# Reading a minibinder's interface with a Variovorax monooxygenase

The starting design is a 93-residue minibinder that rests its first two helices against a helical surface of an antibiotic biosynthesis monooxygenase from Variovorax. Every structure and every effect on binding described here comes from computation, not from experiment.

Target sequence, possibly one domain of the protein: MIAVLGHIEVDPRAAERLRQLGMVLECATRAEPGCRHYAIGFDAQVAGRAWLSELWDDDGALQAHFETPHMKEFRACLAALPGLAVDATRYRVEAGEVLVRRGHRT

Starting binder: GLTLDEVIKAFIENTGPEYAGDFFRFQRLVDEKGSDQPEYDEEEREAFRALVEAAREYFEGNPELFRKFIDSFSDEQKEVFLREYEEELRRRQ

Computed backbone of the complex, before any changes:
Amino acid sequence: MIAVLGHIEVDPRAAERLRQLGMVLECATRAEPGCRHYAIGFDAQVAGRAWLSELWDDDGALQAHFETPHMKEFRACLAALPGLAVDATRYRVEAGEVLVRRGHRT
Amino acid sequence: GLTLDEVIKAFIENTGPEYAGDFFRFQRLVDEKGSDQPEYDEEEREAFRALVEAAREYFEGNPELFRKFIDSFSDEQKEVFLREYEEELRRRQ
Repeated sequence: MIAVLGHIEVDPRAAERLRQLGMVLECATRAEPGCRHYAIGFDAQVAGRAWLSELWDDDGALQAHFETPHMKEFRACLAALPGLAVDATRYRVEAGEVLVRRGHRT
Repeated sequence: GLTLDEVIKAFIENTGPEYAGDFFRFQRLVDEKGSDQPEYDEEEREAFRALVEAAREYFEGNPELFRKFIDSFSDEQKEVFLREYEEELRRRQ
């Protein structure tokens, strides 16, 4: 499995635009083959900071994601945003096991 | 009813991920070129028509939801989208 952790930062005035872009990207990305988890979460205290949380079947699925039209266009939209900074790291993970699970899943 | 976000999310989820790319491209190109006599090449116009047609089909019979979808756009984006929408209606006539 491949995990991706990182963040996107933009000028606070562009925070709402980043939020909408992220929501649309999440919807499209979650439908991709080999996407196990994909979320763009927003920092509670820093406007314009979003956290990336991703899990992929393998490097092939992650590479295919980078080549999708929606990911290419998303990157082009980001490039136009003021104060853009992106930092993301790929991690090779063997397996996951439940550390904590609480409450009802349904 | 549904929020603007819920309408956009439902559109992408129910029409398919390919329209997310078209959605992003549409917004970016309008932001770059404006609404006043923009020049789009044939590939760009084809992408706009694809997004417009998907929206027309998905929101058929539900003008309230279509209006919310349109309200997610800037004023310039809305102007361009509705112009392409009107042209698509005439073409389908």

On the binder's first helix, Asp5 forms a salt bridge with target Arg19, while Ile8, Lys9 and Ile12 cover target Met23, Val24 and Cys27 between them. On the second, Pro17 meets target Ala28, Phe23 meets target Val24, and Phe24 lies in a largely hydrophobic patch. Binder Gln27 hydrogen-bonds to target Arg17, and binder Arg25 and Arg28 both pair with target Glu73.

Each step makes mutations in the best binder so far, called the parent, and is compared with it.

## Step 1

What happens with threonine in place of Ile8, leucine in place of Lys9, tyrosine in place of Ala20 and serine in place of Arg28?

Result: The predicted effect is strongly negative, and no reliable bound arrangement emerges. In the parent, Ile8 and Lys9 cover target Met23 and Cys27, Ala20 grazes the surface, and Arg28 pairs with target Glu73. Lost packing, crowding and lost charge could all contribute.

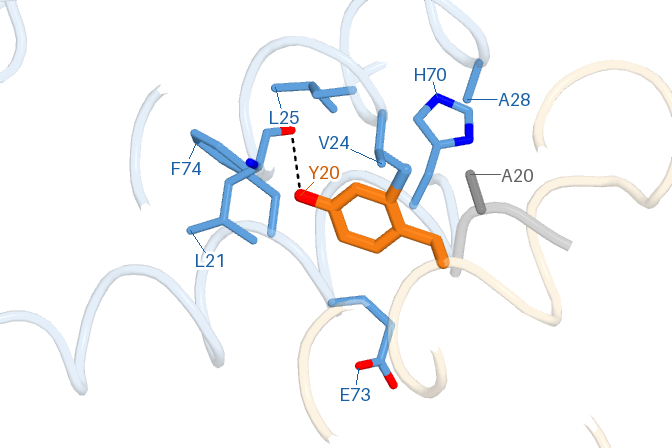
Tyrosine in place of Ala20 near target Val24, Ala28 and His70, with the old side chain gray, the new one orange and target residues blue. Here and below, any dashes link polar atoms that lie close in one sampled model; the text counts only contacts that most of the models share.

## Step 2

How does the binder fare with valine in place of Ile8 and leucine in place of Phe24?

Result: The predicted effect is positive, and this variant becomes the parent. Val8 still rests on target Met23. Leu24 keeps target Val24, Glu73 and Phe74 but gives up the ring's contacts with target Leu21, Leu25, His70 and Cys77. Smaller hydrophobic side chains may let the helices settle more comfortably, though neither mutation can be credited alone.

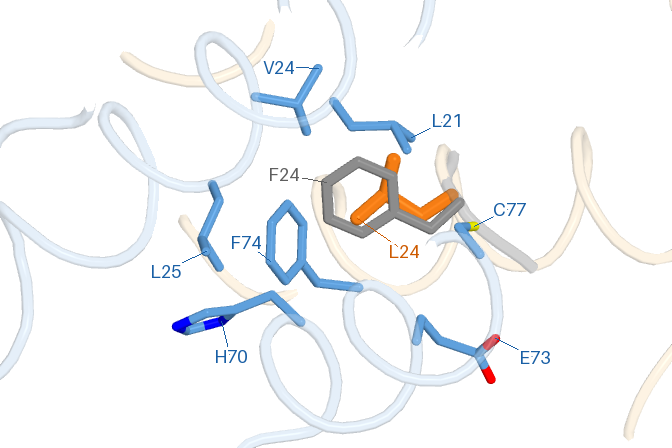
Leucine in place of Phe24, with target Leu21, Val24, Glu73 and Phe74.

## Step 3

What comes of tyrosine in place of Ala20 and lysine in place of Arg25?

Result: A large negative effect is predicted, with no dependable pose. Ala20 sits just off target Val24, Ala28 and His70, where a ring may not fit, and Arg25 supplies a salt bridge to target Glu73. Either mutation could be responsible.

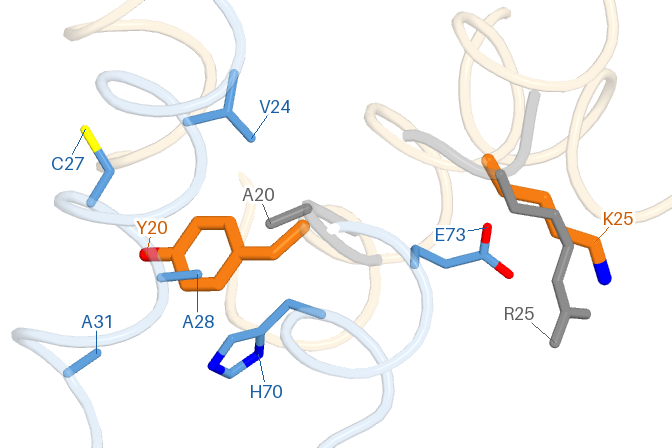
Tyrosine in place of Ala20 and lysine in place of Arg25, near target Val24, Ala28, His70 and Glu73.

## Step 4

What follows from asparagine in place of Asp5 and isoleucine in place of Val7?

Result: The predicted effect is sharply negative. Asn5 still touches target Met23 but, being neutral, loses the salt bridge to target Arg19. Position 7 has no lasting target contact in either form, so the missing charge is the likelier cause.

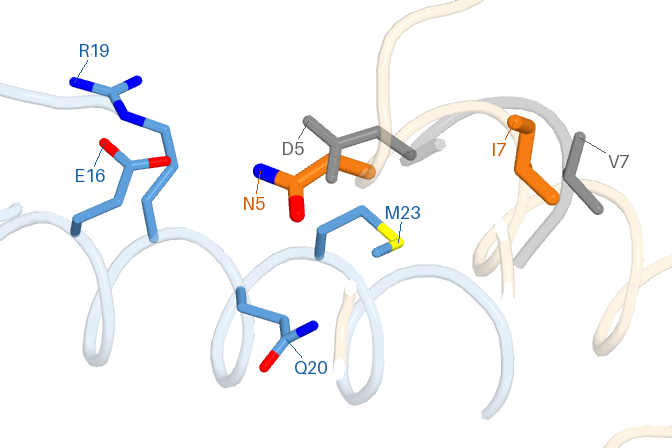
Asparagine in place of Asp5 and isoleucine in place of Val7, with target Arg19 and Met23.

## Step 5

What do leucine in place of Val8 and histidine in place of Arg25 do?

Result: Together they have a negative predicted effect. Leu8 extends beyond target Met23 to Gln20 and Val24, and binder Gln27 and Ser72 gain hydrogen bonds to target Gln20. His25 still touches target Glu73 but forms no salt bridge, a loss that may outweigh those additions.

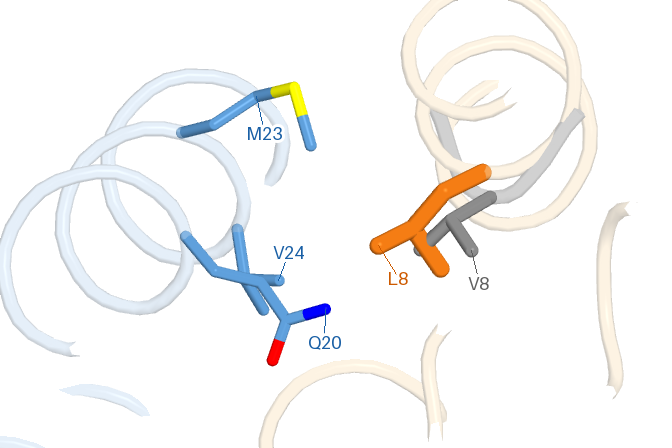
Leucine in place of Val8, beside target Gln20, Met23 and Val24.

## Step 6

How does the interface respond to methionine in place of both Phe23 and Leu24?

Result: The predicted effect is about neutral, and the parent stays. Met23 of the binder loses the ring's contact with target Val24. Flexible Met24 keeps leucine's partners and adds target Leu21 and His70, while binder Gln27 gains packing against target Arg17. The gains and the loss may cancel.

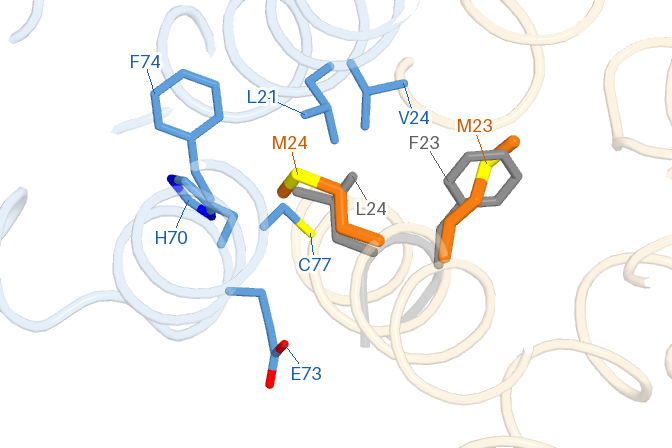
Methionine in place of Phe23 and Leu24, with target Leu21, Val24, His70, Glu73 and Phe74.

## Step 7

What about leucine in place of Asp5 and lysine in place of Arg25?

Result: The prediction is negative. Leu5 lies against target Arg19 and Gln20, and Lys25 against target Glu73, but both salt bridges disappear. Binder Ile12 also loses target Val24. Mere contact seems a poor substitute for charge pairing.

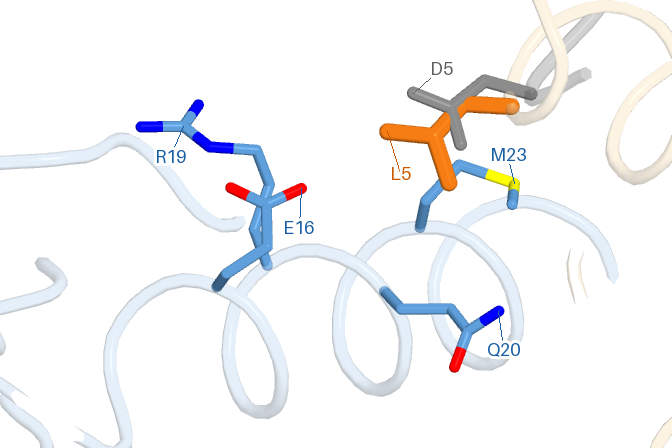
Leucine in place of Asp5, near target Arg19, Gln20 and Met23.

## Step 8

What happens with methionine in place of Glu13, tyrosine in place of Phe23, valine in place of Leu24 and glutamate in place of Gln27?

Result: The predicted effect is heavily negative. Val24 of the binder falls short of target Phe74, position 13 loses its faint touch on target Cys27, and target Ala28 trades binder Pro17 for Ile12. Tyr23 keeps target Val24, and binder Glu27 and Asp31 gain salt bridges to target Arg17. An underfilled hydrophobic patch is one possible explanation.

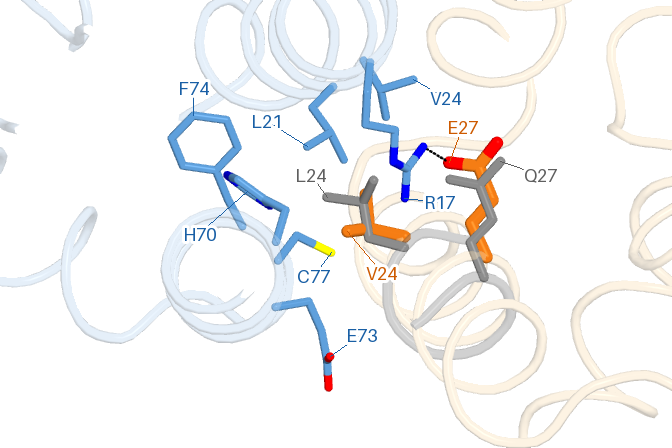
Valine in place of Leu24 and glutamate in place of Gln27, with target Arg17, Val24, Glu73 and Phe74.

## Step 9

What is the effect of lysine in place of Arg25 and serine in place of Phe59?

Result: It is predicted to be strongly negative. Lys25 again touches target Glu73 without a salt bridge, perhaps lacking arginine's reach and broad charged tip. Position 59, on the third helix, has no regular target contact, but replacing its ring with serine could weaken the binder's fold.

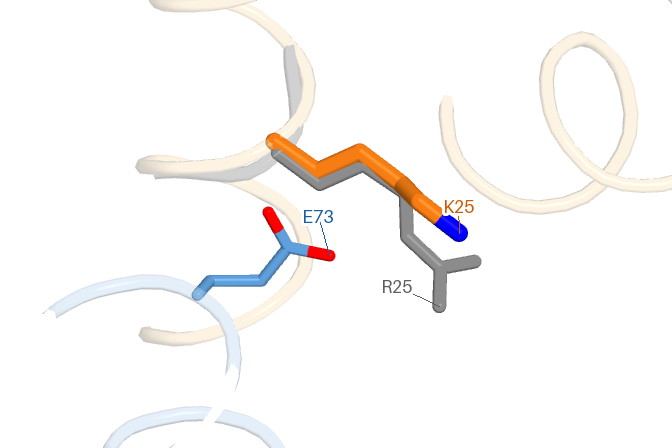
Lysine in place of Arg25, beside target Glu73.

## Step 10

How do phenylalanine in place of Lys9 and tyrosine in place of Ile12 fare?

Result: Their predicted effect is very negative, and the binder cannot be placed with confidence. In the parent, Lys9 covers target Met23 and Cys27, and Ile12 covers target Val24 and Cys27. Two rings on neighboring turns may be too bulky for this close approach.

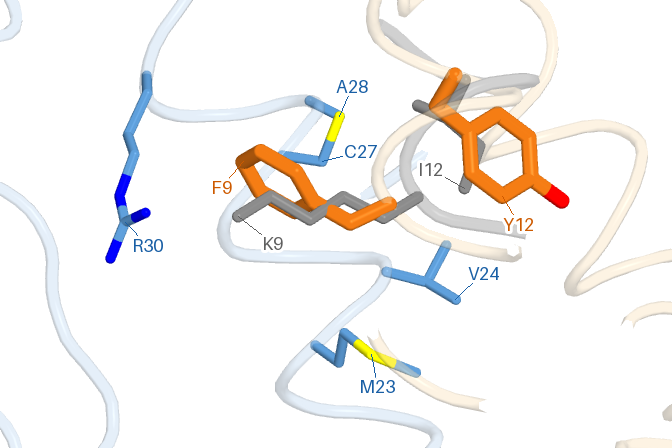
Phenylalanine in place of Lys9 and tyrosine in place of Ile12, near target Met23, Val24 and Cys27.

## Step 11

What comes of tyrosine in place of both Asp5 and Gln27, glutamate in place of Pro17 and leucine in place of Phe23?

Result: The predicted effect is negative. Tyr5 gives up target Arg19 for a hydrogen bond to target Arg30 and packing on Cys27. Tyr27 trades the bond to target Arg17 for packing on Gln20 and Val24, Glu17 only skims target Ala28, and Leu23 retains target Val24. Binder Leu24 and Asp31 gain contacts too, apparently without making up for the losses.

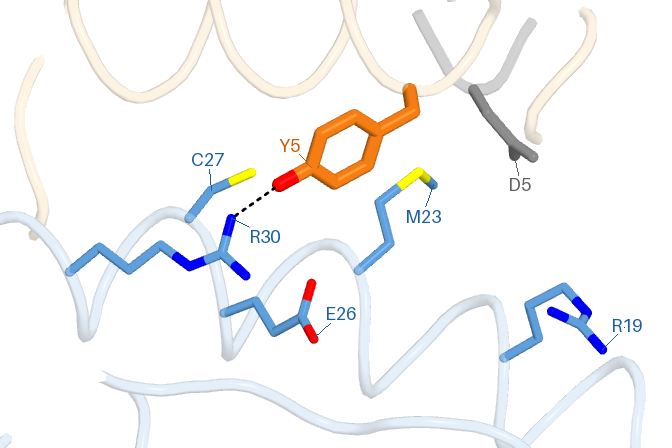
Tyrosine in place of Asp5, with target Arg19, Met23, Cys27 and Arg30.

## Step 12

What follows from glutamine in place of Phe23 and proline in place of Leu24?

Result: A large negative effect is predicted, and the docking becomes uncertain. Both original side chains cover target Val24. Glutamine brings polarity to that hydrophobic spot, and proline, lacking a backbone hydrogen to donate, probably distorts the second helix.

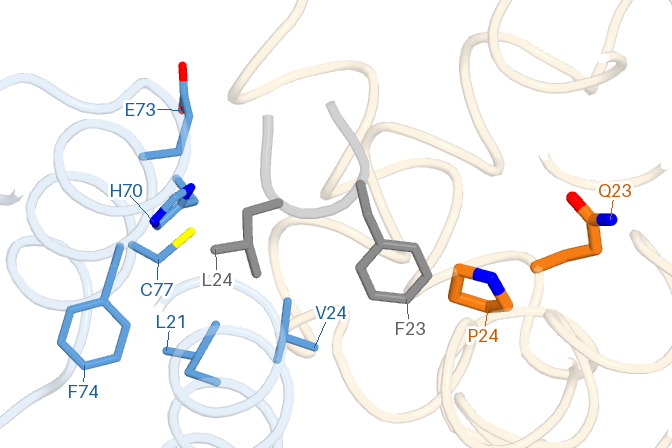
Glutamine in place of Phe23 and proline in place of Leu24, laid onto the parent's pose near target Val24, Glu73 and Phe74.

## Step 13

What happens with arginine in place of Lys9, leucine in place of Asp22, valine in place of Leu29 and alanine in place of Leu65?

Result: The predicted effect is positive, and all four mutations carry forward into the new parent. Arg9 keeps target Cys27 but leaves target Met23. The other three positions make no sustained target contact before or after. The contacts do not explain the gain, which might arise within the binder itself.

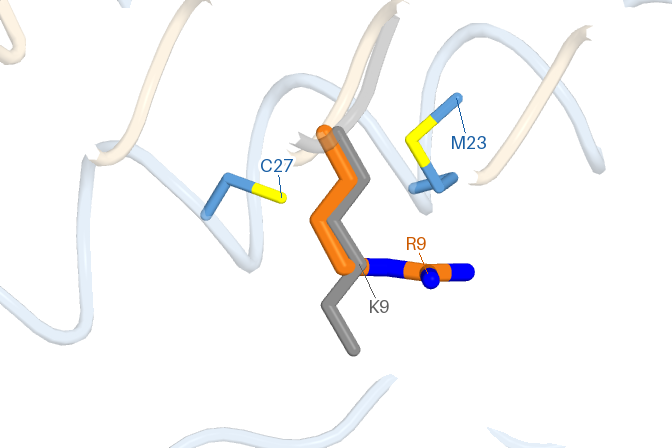
Arginine in place of Lys9, near target Met23 and Cys27.

## Step 14

How does the binder respond to tyrosine in place of Gly21 and phenylalanine in place of Arg28?

Result: The predicted effect is strongly negative, and the binder docks differently. Gly21 lies just off target Pro69, His70 and Glu73, whereas Tyr21 finds no stable partner. Phe28 abandons target Glu73, Ala76 and Cys77 for target Met23, Val24 and Cys27. Crowding or the lost salt bridge could drive the move.

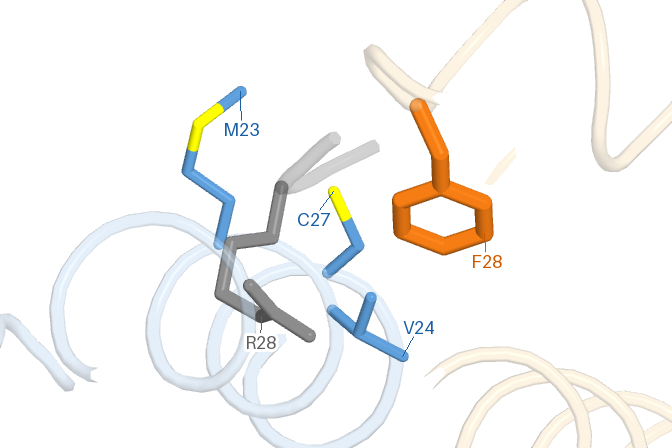
Phenylalanine in place of Arg28 near target Met23, Val24 and Cys27, with the parent laid onto the variant's pose.

## Step 15

What do proline in place of Leu4 and valine in place of Gln27 do?

Result: The predicted effect is essentially neutral, so the parent is kept. Position 4 stays clear of the target. Val27 loses the hydrogen bond to target Arg17, and binder Pro17 loses target Ala31. Possibly in compensation, binder Asp31 pairs with target Arg17 and Leu24 reaches target Leu21 and Cys77.

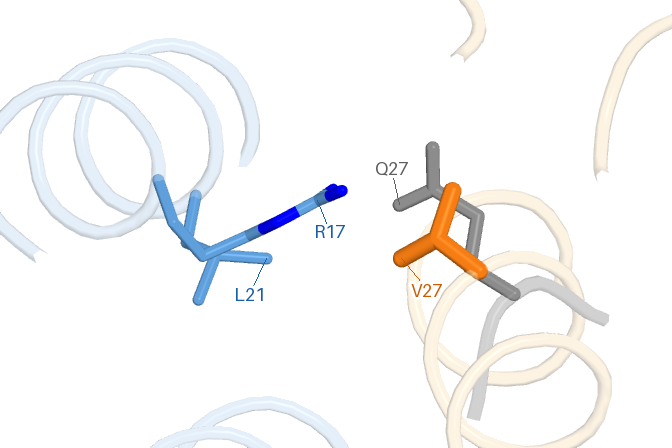
Valine in place of Gln27, near target Arg17 and Leu21.

## Step 16

What about alanine in place of Val8, leucine in place of Glu13, histidine in place of Phe23 and glutamate in place of Arg28?

Result: The prediction is severely negative, with no trustworthy complex. Val8 and Phe23 normally cover target Met23 and Val24, while Glu13 only brushes target Cys27. Glu28 would face target Glu73 with a like charge, a plausible but unisolated cause.

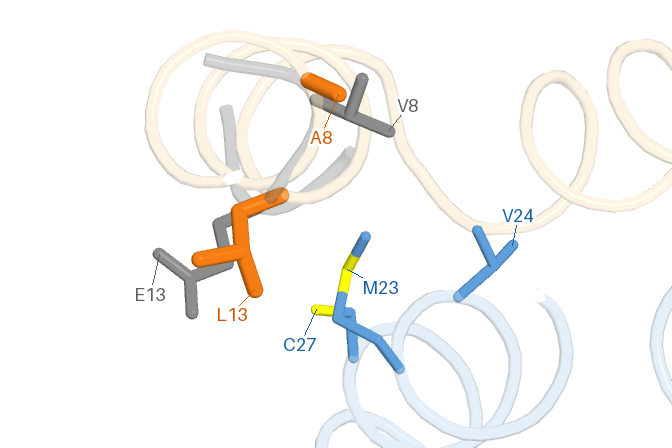
Alanine in place of Val8 and leucine in place of Glu13, laid onto the parent's pose near target Met23, Val24 and Cys27.

## Step 17

What is the effect of tyrosine in place of Asp5 and methionine in place of Pro17?

Result: Negative, by prediction. Met17 keeps target Ala28 and Ala31 and adds target Glu32 and His70. Tyr5 hydrogen-bonds to target Glu16 and lies against Arg19 and Gln20, but cannot form the salt bridge. Again, broader contact seems not to repay a lost charge pair.

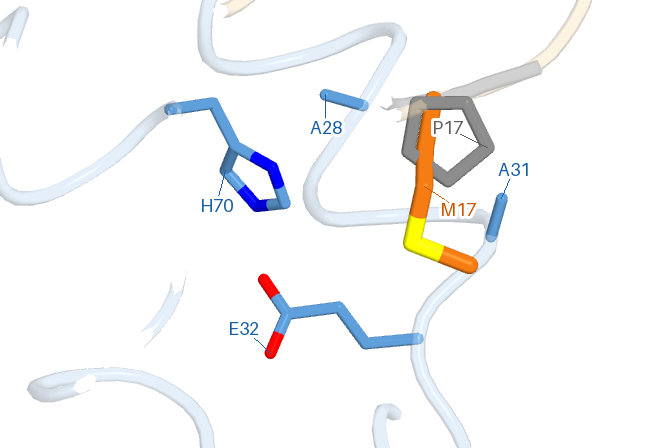
Methionine in place of Pro17, with target Ala28, Ala31, Glu32 and His70.

## Step 18

What happens with glutamate in place of Asp5, methionine in place of Arg9, histidine in place of Ala20 and lysine in place of Arg28?

Result: The predicted effect is strongly negative, and no convincing pose is found. Glu5 and Lys28 preserve the charges that face target Arg19 and Glu73 but alter their geometry. Met9 changes the cover over target Cys27, and His20 adds a ring close to the surface. Their shares cannot be separated.

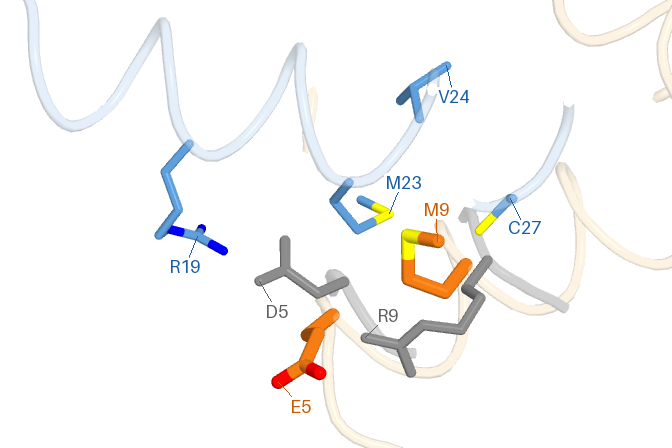
Glutamate in place of Asp5 and methionine in place of Arg9, laid onto the parent's pose near target Arg19, Met23 and Cys27.

## Step 19

What comes of tryptophan in place of both Asp5 and Gln27, tyrosine in place of Ile12 and aspartate in place of Pro17?

Result: A large negative effect is predicted, leaving the binder's placement unresolved. The tryptophans replace the polar partners of target Arg19 and Arg17. Tyr12 may crowd target Val24 and Cys27, and Asp17 puts a charge where proline meets target Ala28 and Ala31.

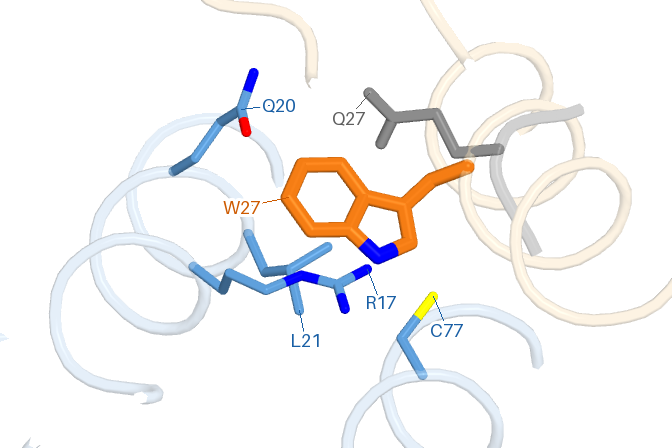
Tryptophan in place of Gln27, with target Arg17, Gln20, Leu21 and Cys77.

## The best design and what the target favors

The best design comes from step 13 and carries Val8, Arg9, Leu22, Leu24, Val29 and Ala65. It is predicted to be far better than the start, with a confidently modelled interface.

Final binder: GLTLDEVVRAFIENTGPEYAGLFLRFQRVVDEKGSDQPEYDEEEREAFRALVEAAREYFEGNPEAFRKFIDSFSDEQKEVFLREYEEELRRRQ

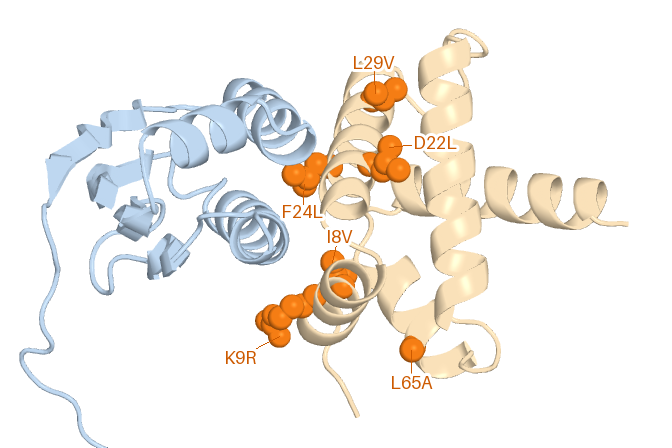
The final complex, with the target pale blue, the binder pale orange and side chains that differ from the start shown as orange spheres.

Because the mutations come in groups, these preferences are inferences. The predictions favor charge pairs flanking a hydrophobic center: binder Asp5 against target Arg19, and binder Arg25 and Arg28 against target Glu73. Every variant that replaces one of these fares worse, even when the charge is preserved.

In the center, they favor moderately sized hydrophobic side chains: valine at binder position 8 for target Met23, isoleucine at 12 for target Val24 and Cys27, and leucine or perhaps methionine at 24 for target Val24 and Phe74. Binder Arg9, Pro17 and Phe23 complete the packing, while the hydrogen bond from Gln27 appears replaceable.

The predictions argue against rings at binder positions 12, 20 and 21, proline at 24, and giving up an existing salt bridge for a wider area of contact.